The target is a thioredoxin domain-containing protein from Thermofilum, possibly a single domain of it, with the sequence: MRGTERLEEGLSQNGVYVYGAGRWVLSEKIPLDADGFYVVYFSNTMCGACRKFNETWFKLTKELSGATFVVVLCDWFARSCRSETAKRLFEIFDVHVSPTLVFLVRENGKITRMYKHEGTITAEGFLAVFDAFKRALGEK

The starting binder is a nanobody (VHH) with the sequence: EVQLQASGGGLVQAGGSLRLSCAASRSLRRFLQIGWYRQAPGKQRELVASIIFGVIEYYPDSVKGRFAISRDNAENTVYLQMNSLKPEDTAVYYCNTLSSRMVEFWGQGTQVTVSS

Computed backbone of the complex, before any changes:
Amino acid sequence: MRGTERLEEGLSQNGVYVYGAGRWVLSEKIPLDADGFYVVYFSNTMCGACRKFNETWFKLTKELSGATFVVVLCDWFARSCRSETAKRLFEIFDVHVSPTLVFLVRENGKITRMYKHEGTITAEGFLAVFDAFKRALGEK
Amino acid sequence: EVQLQASGGGLVQAGGSLRLSCAASRSLRRFLQIGWYRQAPGKQRELVASIIFGVIEYYPDSVKGRFAISRDNAENTVYLQMNSLKPEDTAVYYCNTLSSRMVEFWGQGTQVTVSS
């Protein structure tokens, strides 16, 4: 439905999306521009494993706080991508498996911690990594 | 497997300017982070400029407004423009890159000396 432009769980347009105020919002720029904790989900519209993982992703990101949640969506990796911003992120992060999750922290203008998970992950696995990152930040 | 060559250092009077260059042996488009660091004798190496994700610039307060990082992807070169130089800016300057696998590559340093 073009007139609704609901970008929530129905994300289909290639692009980079950020979760905020209960909604997924398309960003024209790379939305990793401040210090903080980010979880970045690289997904492809043609990826069956991604379609199965989406339920877990959207449920967890609605429930969790303390990170900025980002979706990078192409049709098929950087090779088939209708968004230059999303294509660049696939290339820079060297993403060749989908779904792929990147947990990363920026501090004082630097990437200080990153974990890249290739392939699907269970909710329990996601939470284990998420909580480890939050604990490390709290200890500082 | 990535070679970085920093150049452009030298002696300059306070208030002057220098432009440092760092030539890379491979494309700069694929690095998560490109940065300039400096180290004065007896001090820890400190970040003075970075580009993250190809577009996001960062500067610590000590150099903000005076230093500018840029790059030329066609030449595989990153630059540091240093203006309004102070004696406190005297240091060896290094460029580095960070890959998507969190591997750092460092260039050899170039000396910058700012006389009063």

Residues are numbered sequentially along each chain, not by an antibody scheme. Structures and effects on binding are all computed, so treat them as plausible estimates rather than measurements.

The site centres on a hydrophobic patch of the target: I92 and F93 in a helix, L104, I111 and M114 in strands, and I30 and L32 in a loop. Around it lie the target's acidic D33 and D94 and a turn containing N108 and G109.

The nanobody starts with all three of its binding loops, the CDRs, at this site. Its own L32 in CDR1, F53 in CDR2, and L98 and M102 in CDR3 cover the patch, while its Q33 and S50 hydrogen-bond to the backbone of target I111 and G109, respectively. Each mutant is made from the best design so far, called the parent sequence, and compared with it. Replacements are always in the binder.

Y58→Q, in CDR2, lowers predicted affinity. The tyrosine lies against target N108 and G109, whereas glutamine only grazes target D33, R106 and G109. Binder V55 and M102 find new contacts, but binder S50 loses its hydrogen bond to target G109, and binder L47 and I52 lose contacts around the same turn. This wider loosening may matter more than the missing ring itself. Y58 stays.

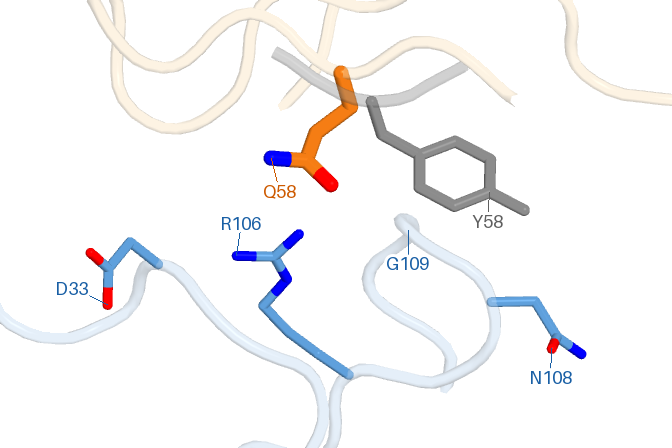
Y58→Q beside target D33, R106, N108 and G109, with the old side chain in gray, the new one in orange and target residues in blue. In every panel, a dashed line is a polar contact in that particular model; only those that persist from model to model count as bonds in the text.

Y58→D leaves predicted affinity about the same. Aspartate gives up target N108 but still touches G109, and it forms a salt bridge with target R106. It also comes close to target D35, another negative charge. A charged side chain feels all of its neighbours, and here the attraction plausibly just offsets the repulsion and lost packing. The replacement is not adopted.

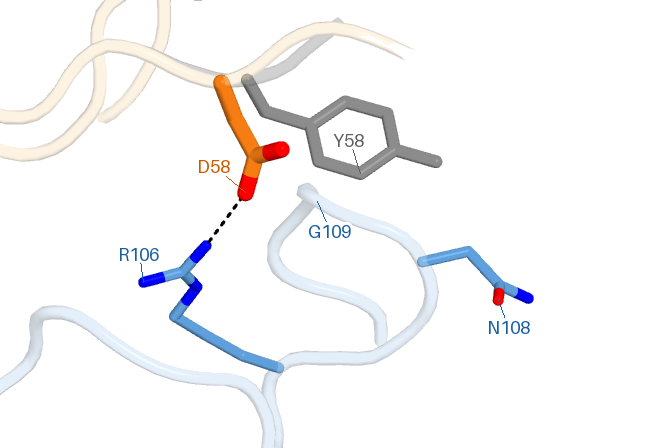
Y58→D with target R106, N108 and G109.

L32→V, in CDR1, gives a better predicted binder. Valine, shorter by one carbon, keeps the contacts with target I92, F93 and I111 but no longer reaches M114. New polar contacts appear in CDR3: binder S100 hydrogen-bonds to target K116 and the backbone of target F93, and binder R101 pairs with target E118. The smaller side chain may let the neighbouring loop settle more closely. This mutant becomes the parent sequence.

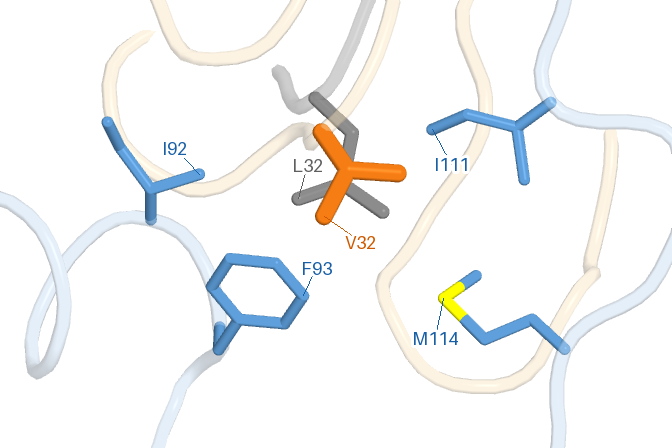
L32→V among target I92, F93, I111 and M114.

S99→L, in CDR3, is predicted to impair binding. Serine and leucine alike make only glancing contact with target M114, so the added hydrophobic bulk finds no new partner. The contacts do not explain the decline, and S99 is retained.

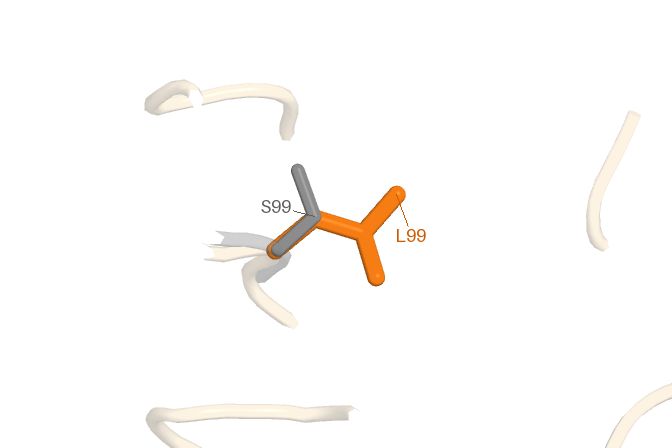
S99→L, with no target residue near enough to be drawn.

With Y58→S, predicted affinity is essentially unchanged. Serine still meets target G109 but not N108. Nearby, binder I52 loses target G109 while binder Q33 gains target K110, changes that may roughly cancel. An aromatic ring is apparently not essential at this position. The parent sequence is kept.

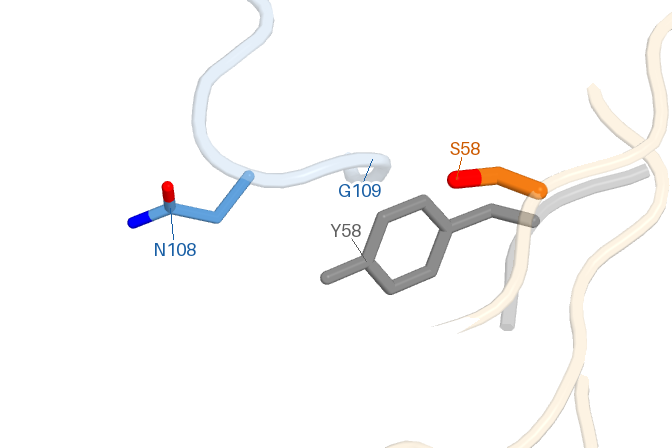
Y58→S next to target N108 and G109.

R29→S, in CDR1, is level with the parent sequence by the score. Arginine merely brushes target E91 and I92, and serine does the same. Although the glutamate is close, the arginine has no salt bridge with it to lose, which may be why its charge is dispensable. The replacement is not carried forward.

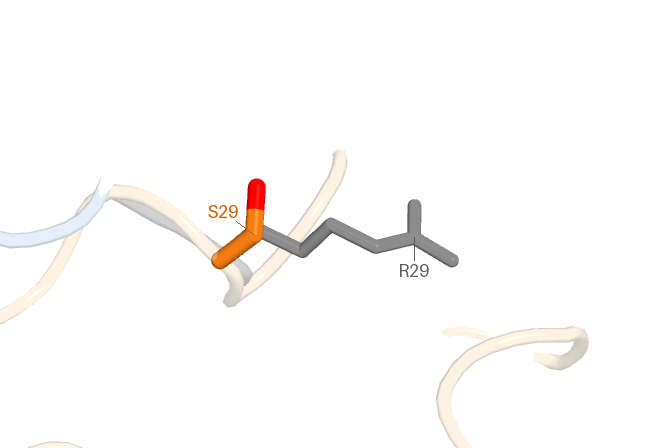
R29→S, with no target residue within drawing distance.

S100→I, in CDR3, makes predicted affinity fall sharply. Isoleucine rests against target F93, M114 and K116, but it has no hydroxyl, and the serine's hydrogen bonds to target K116 and the F93 backbone disappear. Other contacts shift too, with binder V32 losing target I92 and binder F53 picking it up. Added nonpolar contact seems a poor exchange for well-placed hydrogen bonds. S100 stays.

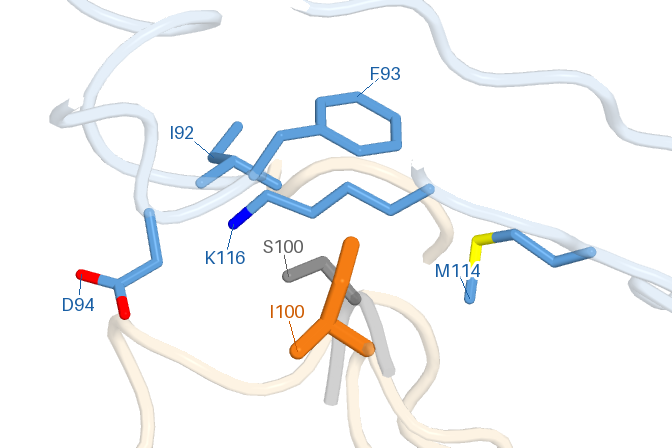
S100→I with target I92, F93, D94, M114 and K116.

V32→D yields a far poorer predicted binder. Valine sits among target I92, F93 and I111, but the aspartate mutant cannot be placed reliably on the target, so its contacts are unknown. A likely reason is that burying a carboxylate strips away its water, and these hydrophobic side chains offer no compensating partner. The parent sequence keeps V32.

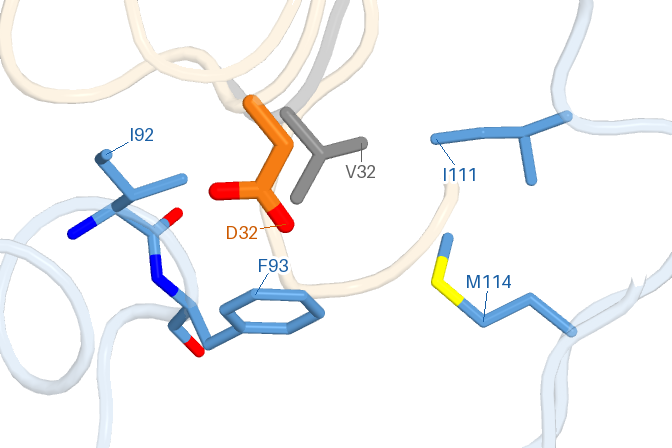
V32→D laid onto the pose of the parent sequence, with target I92, F93, I111 and M114.

R101→A, in CDR3, is inferior by the score. Arginine forms a salt bridge with target E118 while lying near the positive target K116, and alanine makes no persistent contact with the target. Shortening the side chain removes attraction and repulsion together, so the result suggests that the arginine is favourable on balance. It is retained.

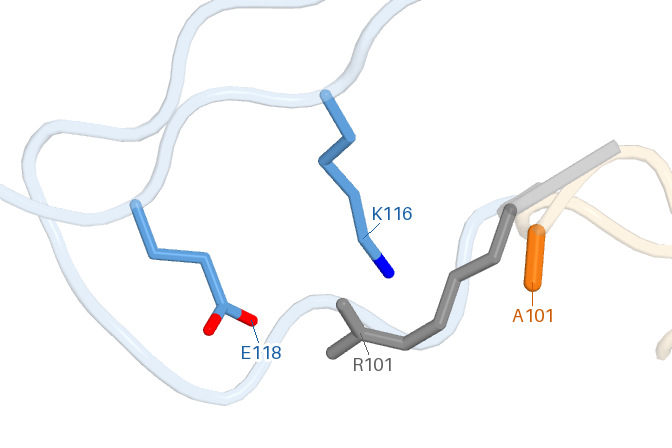
R101→A near target K116 and E118.

For F53→W, in CDR2, predicted affinity is much lower. Phenylalanine nestles among target I30, L32, F93, L104 and I111. Tryptophan touches all of these and adds target I92, so the contacts alone do not account for the loss. Perhaps the larger indole ring fits awkwardly in a space that phenylalanine already fills, since touching more residues need not mean matching their shape. F53 remains.

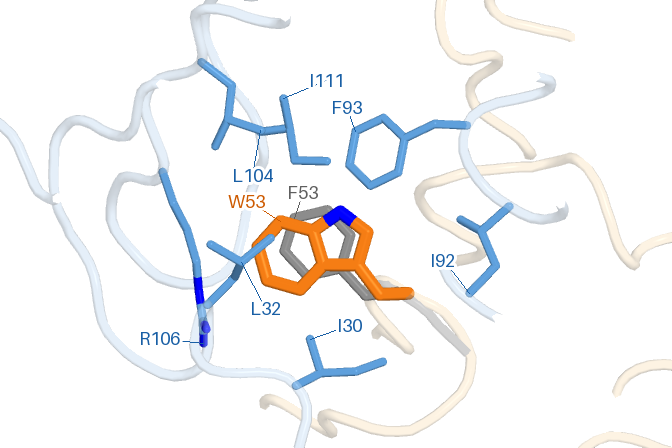
F53→W among target I30, L32, I92, F93, L104, R106 and I111.

Y58→W is predicted to improve binding. Tryptophan has the same partners as tyrosine, target N108 and G109. Glycine leaves the backbone of a turn accessible, and a broad, flat indole may cover it more fully. Since serine and aspartate roughly match tyrosine here while glutamine does not, the benefit seems particular to tryptophan and follows no simple trend in size. W58 joins V32 in the parent sequence.

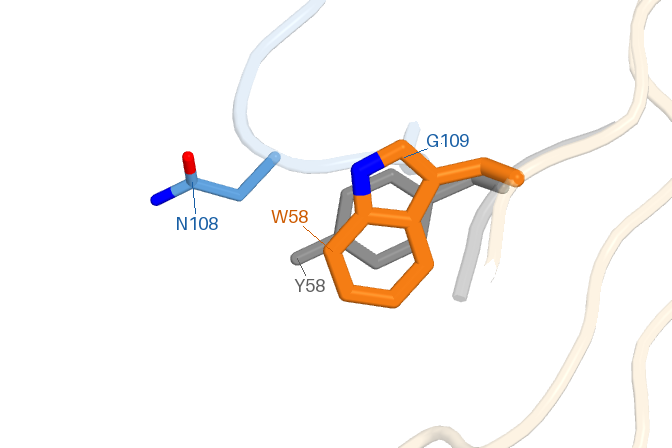
Y58→W beside target N108 and G109.

With I52→L, in CDR2, predicted affinity rises. In the current parent sequence, isoleucine contacts target R106, G109, K110 and I111. Leucine keeps only R106 and G109, and binder M102 loses a contact with target T112, so added contact cannot explain the gain. The two side chains are isomers, but leucine branches farther from the backbone and may sit against the turn with less strain. L52 is carried forward.

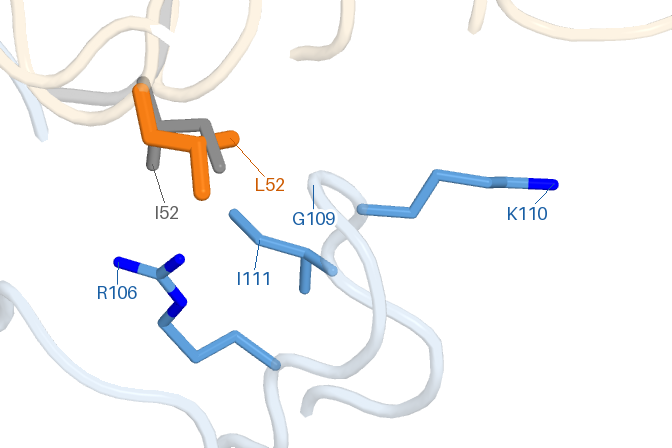
I52→L with target R106, G109, K110 and I111.

L52→V is far inferior by the score. Valine touches target I111 instead of R106 and G109. Binder F53 now meets target R106, while framework residue L47 of the binder loses target G109. Valine branches next to the backbone, like isoleucine, and is shorter as well, so the series suggests that both reach and branching matter here. L52 is kept.

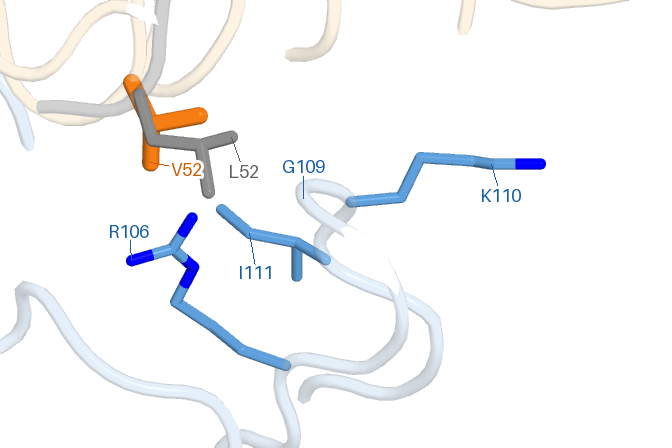
L52→V with target R106, G109, K110 and I111.

R29→G makes no appreciable difference to predicted affinity. Arginine skims target R88, E91 and I92, and glycine stays marginally in touch with the last two. Together with the serine mutant, this suggests a peripheral position whose side chain contributes little. The parent sequence stands.

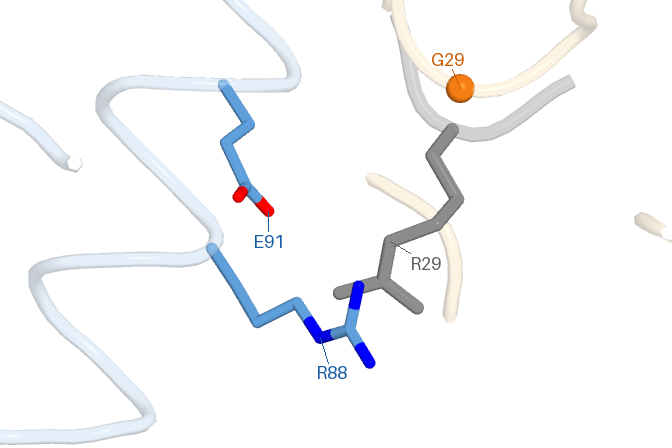
R29→G near target R88 and E91.

V32→F produces a poorer predicted binder. Phenylalanine retains target I92, F93 and I111 and extends to M114, as the original leucine does. Some hydrophobic contacts are added elsewhere, but binder R30 loses its salt bridge with target D94, and binder L47 and L52 both lose target G109. With leucine and phenylalanine each inferior to valine, extra bulk here probably disturbs how the rest of the binder sits. V32 stays.

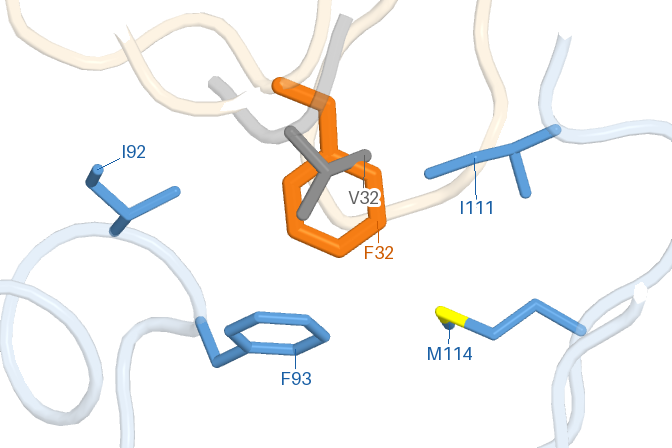
V32→F among target I92, F93, I111 and M114.

M102→Y, in CDR3, is predicted to bind about as well as the parent sequence. Methionine contacts only target M114, whereas tyrosine lies along target I111, T112, R113 and M114 and hydrogen-bonds to the T112 backbone. Why the wider footprint brings no gain is not evident from the contacts. M102 is retained.

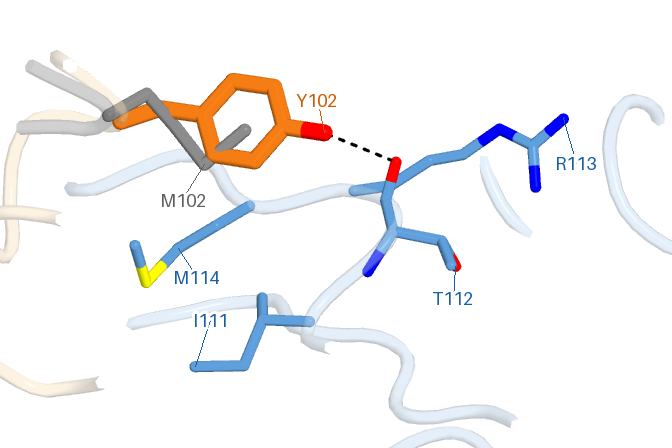
M102→Y alongside target I111, T112, R113 and M114.

Q33→L, in CDR1, is predicted to impair binding severely. Glutamine leans on target K110 and hydrogen-bonds to the backbone of target I111. For the leucine mutant, no trustworthy arrangement of the complex emerges. Leucine is similar in size but has no amide, which suggests that the hydrogen bond helps fix the binder against this strand. The replacement is set aside.

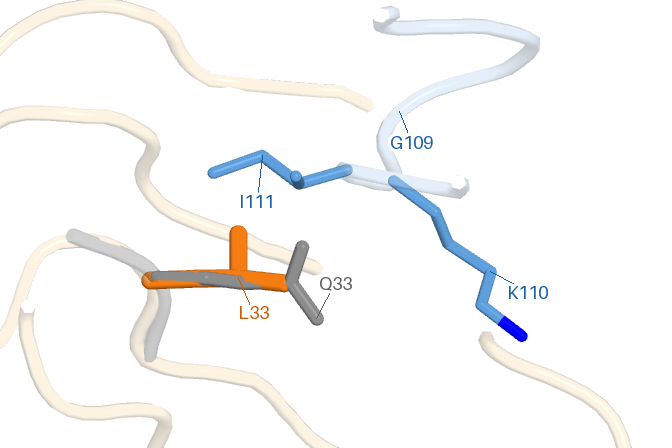
Q33→L laid onto the pose of the parent sequence, with target G109, K110 and I111.

The best design overall carries L32→V/I52→L/Y58→W. Its predicted affinity is far higher than that of the starting nanobody, and its interface is modelled with confidence. Its sequence is: EVQLQASGGGLVQAGGSLRLSCAASRSLRRFVQIGWYRQAPGKQRELVASILFGVIEWYPDSVKGRFAISRDNAENTVYLQMNSLKPEDTAVYYCNTLSSRMVEFWGQGTQVTVSS

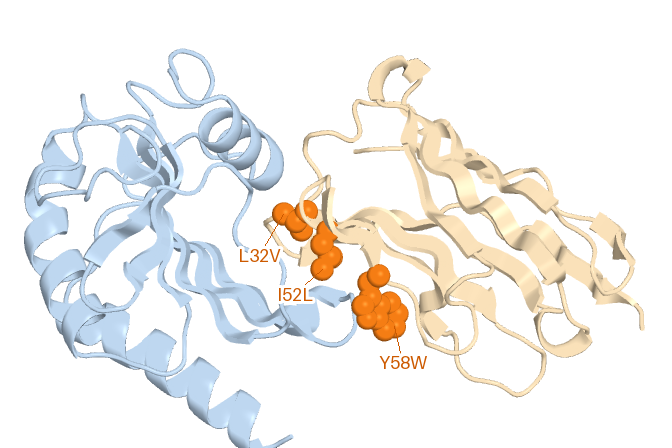
The whole final complex, with the target in pale blue, the binder in pale orange and the side chains from L32→V/I52→L/Y58→W as orange spheres.

Against this target, the predictions favour a hydrophobic centre built from side chains of closely matched size. Binder position 32 is best served by a compact valine facing target I92, F93 and I111, and position 53 by phenylalanine in the adjoining part of the patch. At the target's turn around G109, the preferred residues are leucine at binder position 52 and tryptophan at 58.

Around that centre, the predictions favour specific polar contacts: glutamine at binder position 33 for the backbone of target I111, serine at 100 for target K116 and the F93 backbone, and arginine at 101 for target E118. Binder R30, L47, S50, I56 and L98 also contact the target in the final model, although no mutant tests them. Binder positions 29 and 102 tolerate the replacements tried, without gain.

The changes to avoid in the binder, by these predictions, are a negative charge or extra bulk at 32, tryptophan at 53, a short branched side chain at 52, glutamine at 58, loss of the arginine at 101, and hydrophobic residues in place of the polar ones at 33, 99 and 100. This site appears to reward good fit and preserved hydrogen bonds more than additional contact.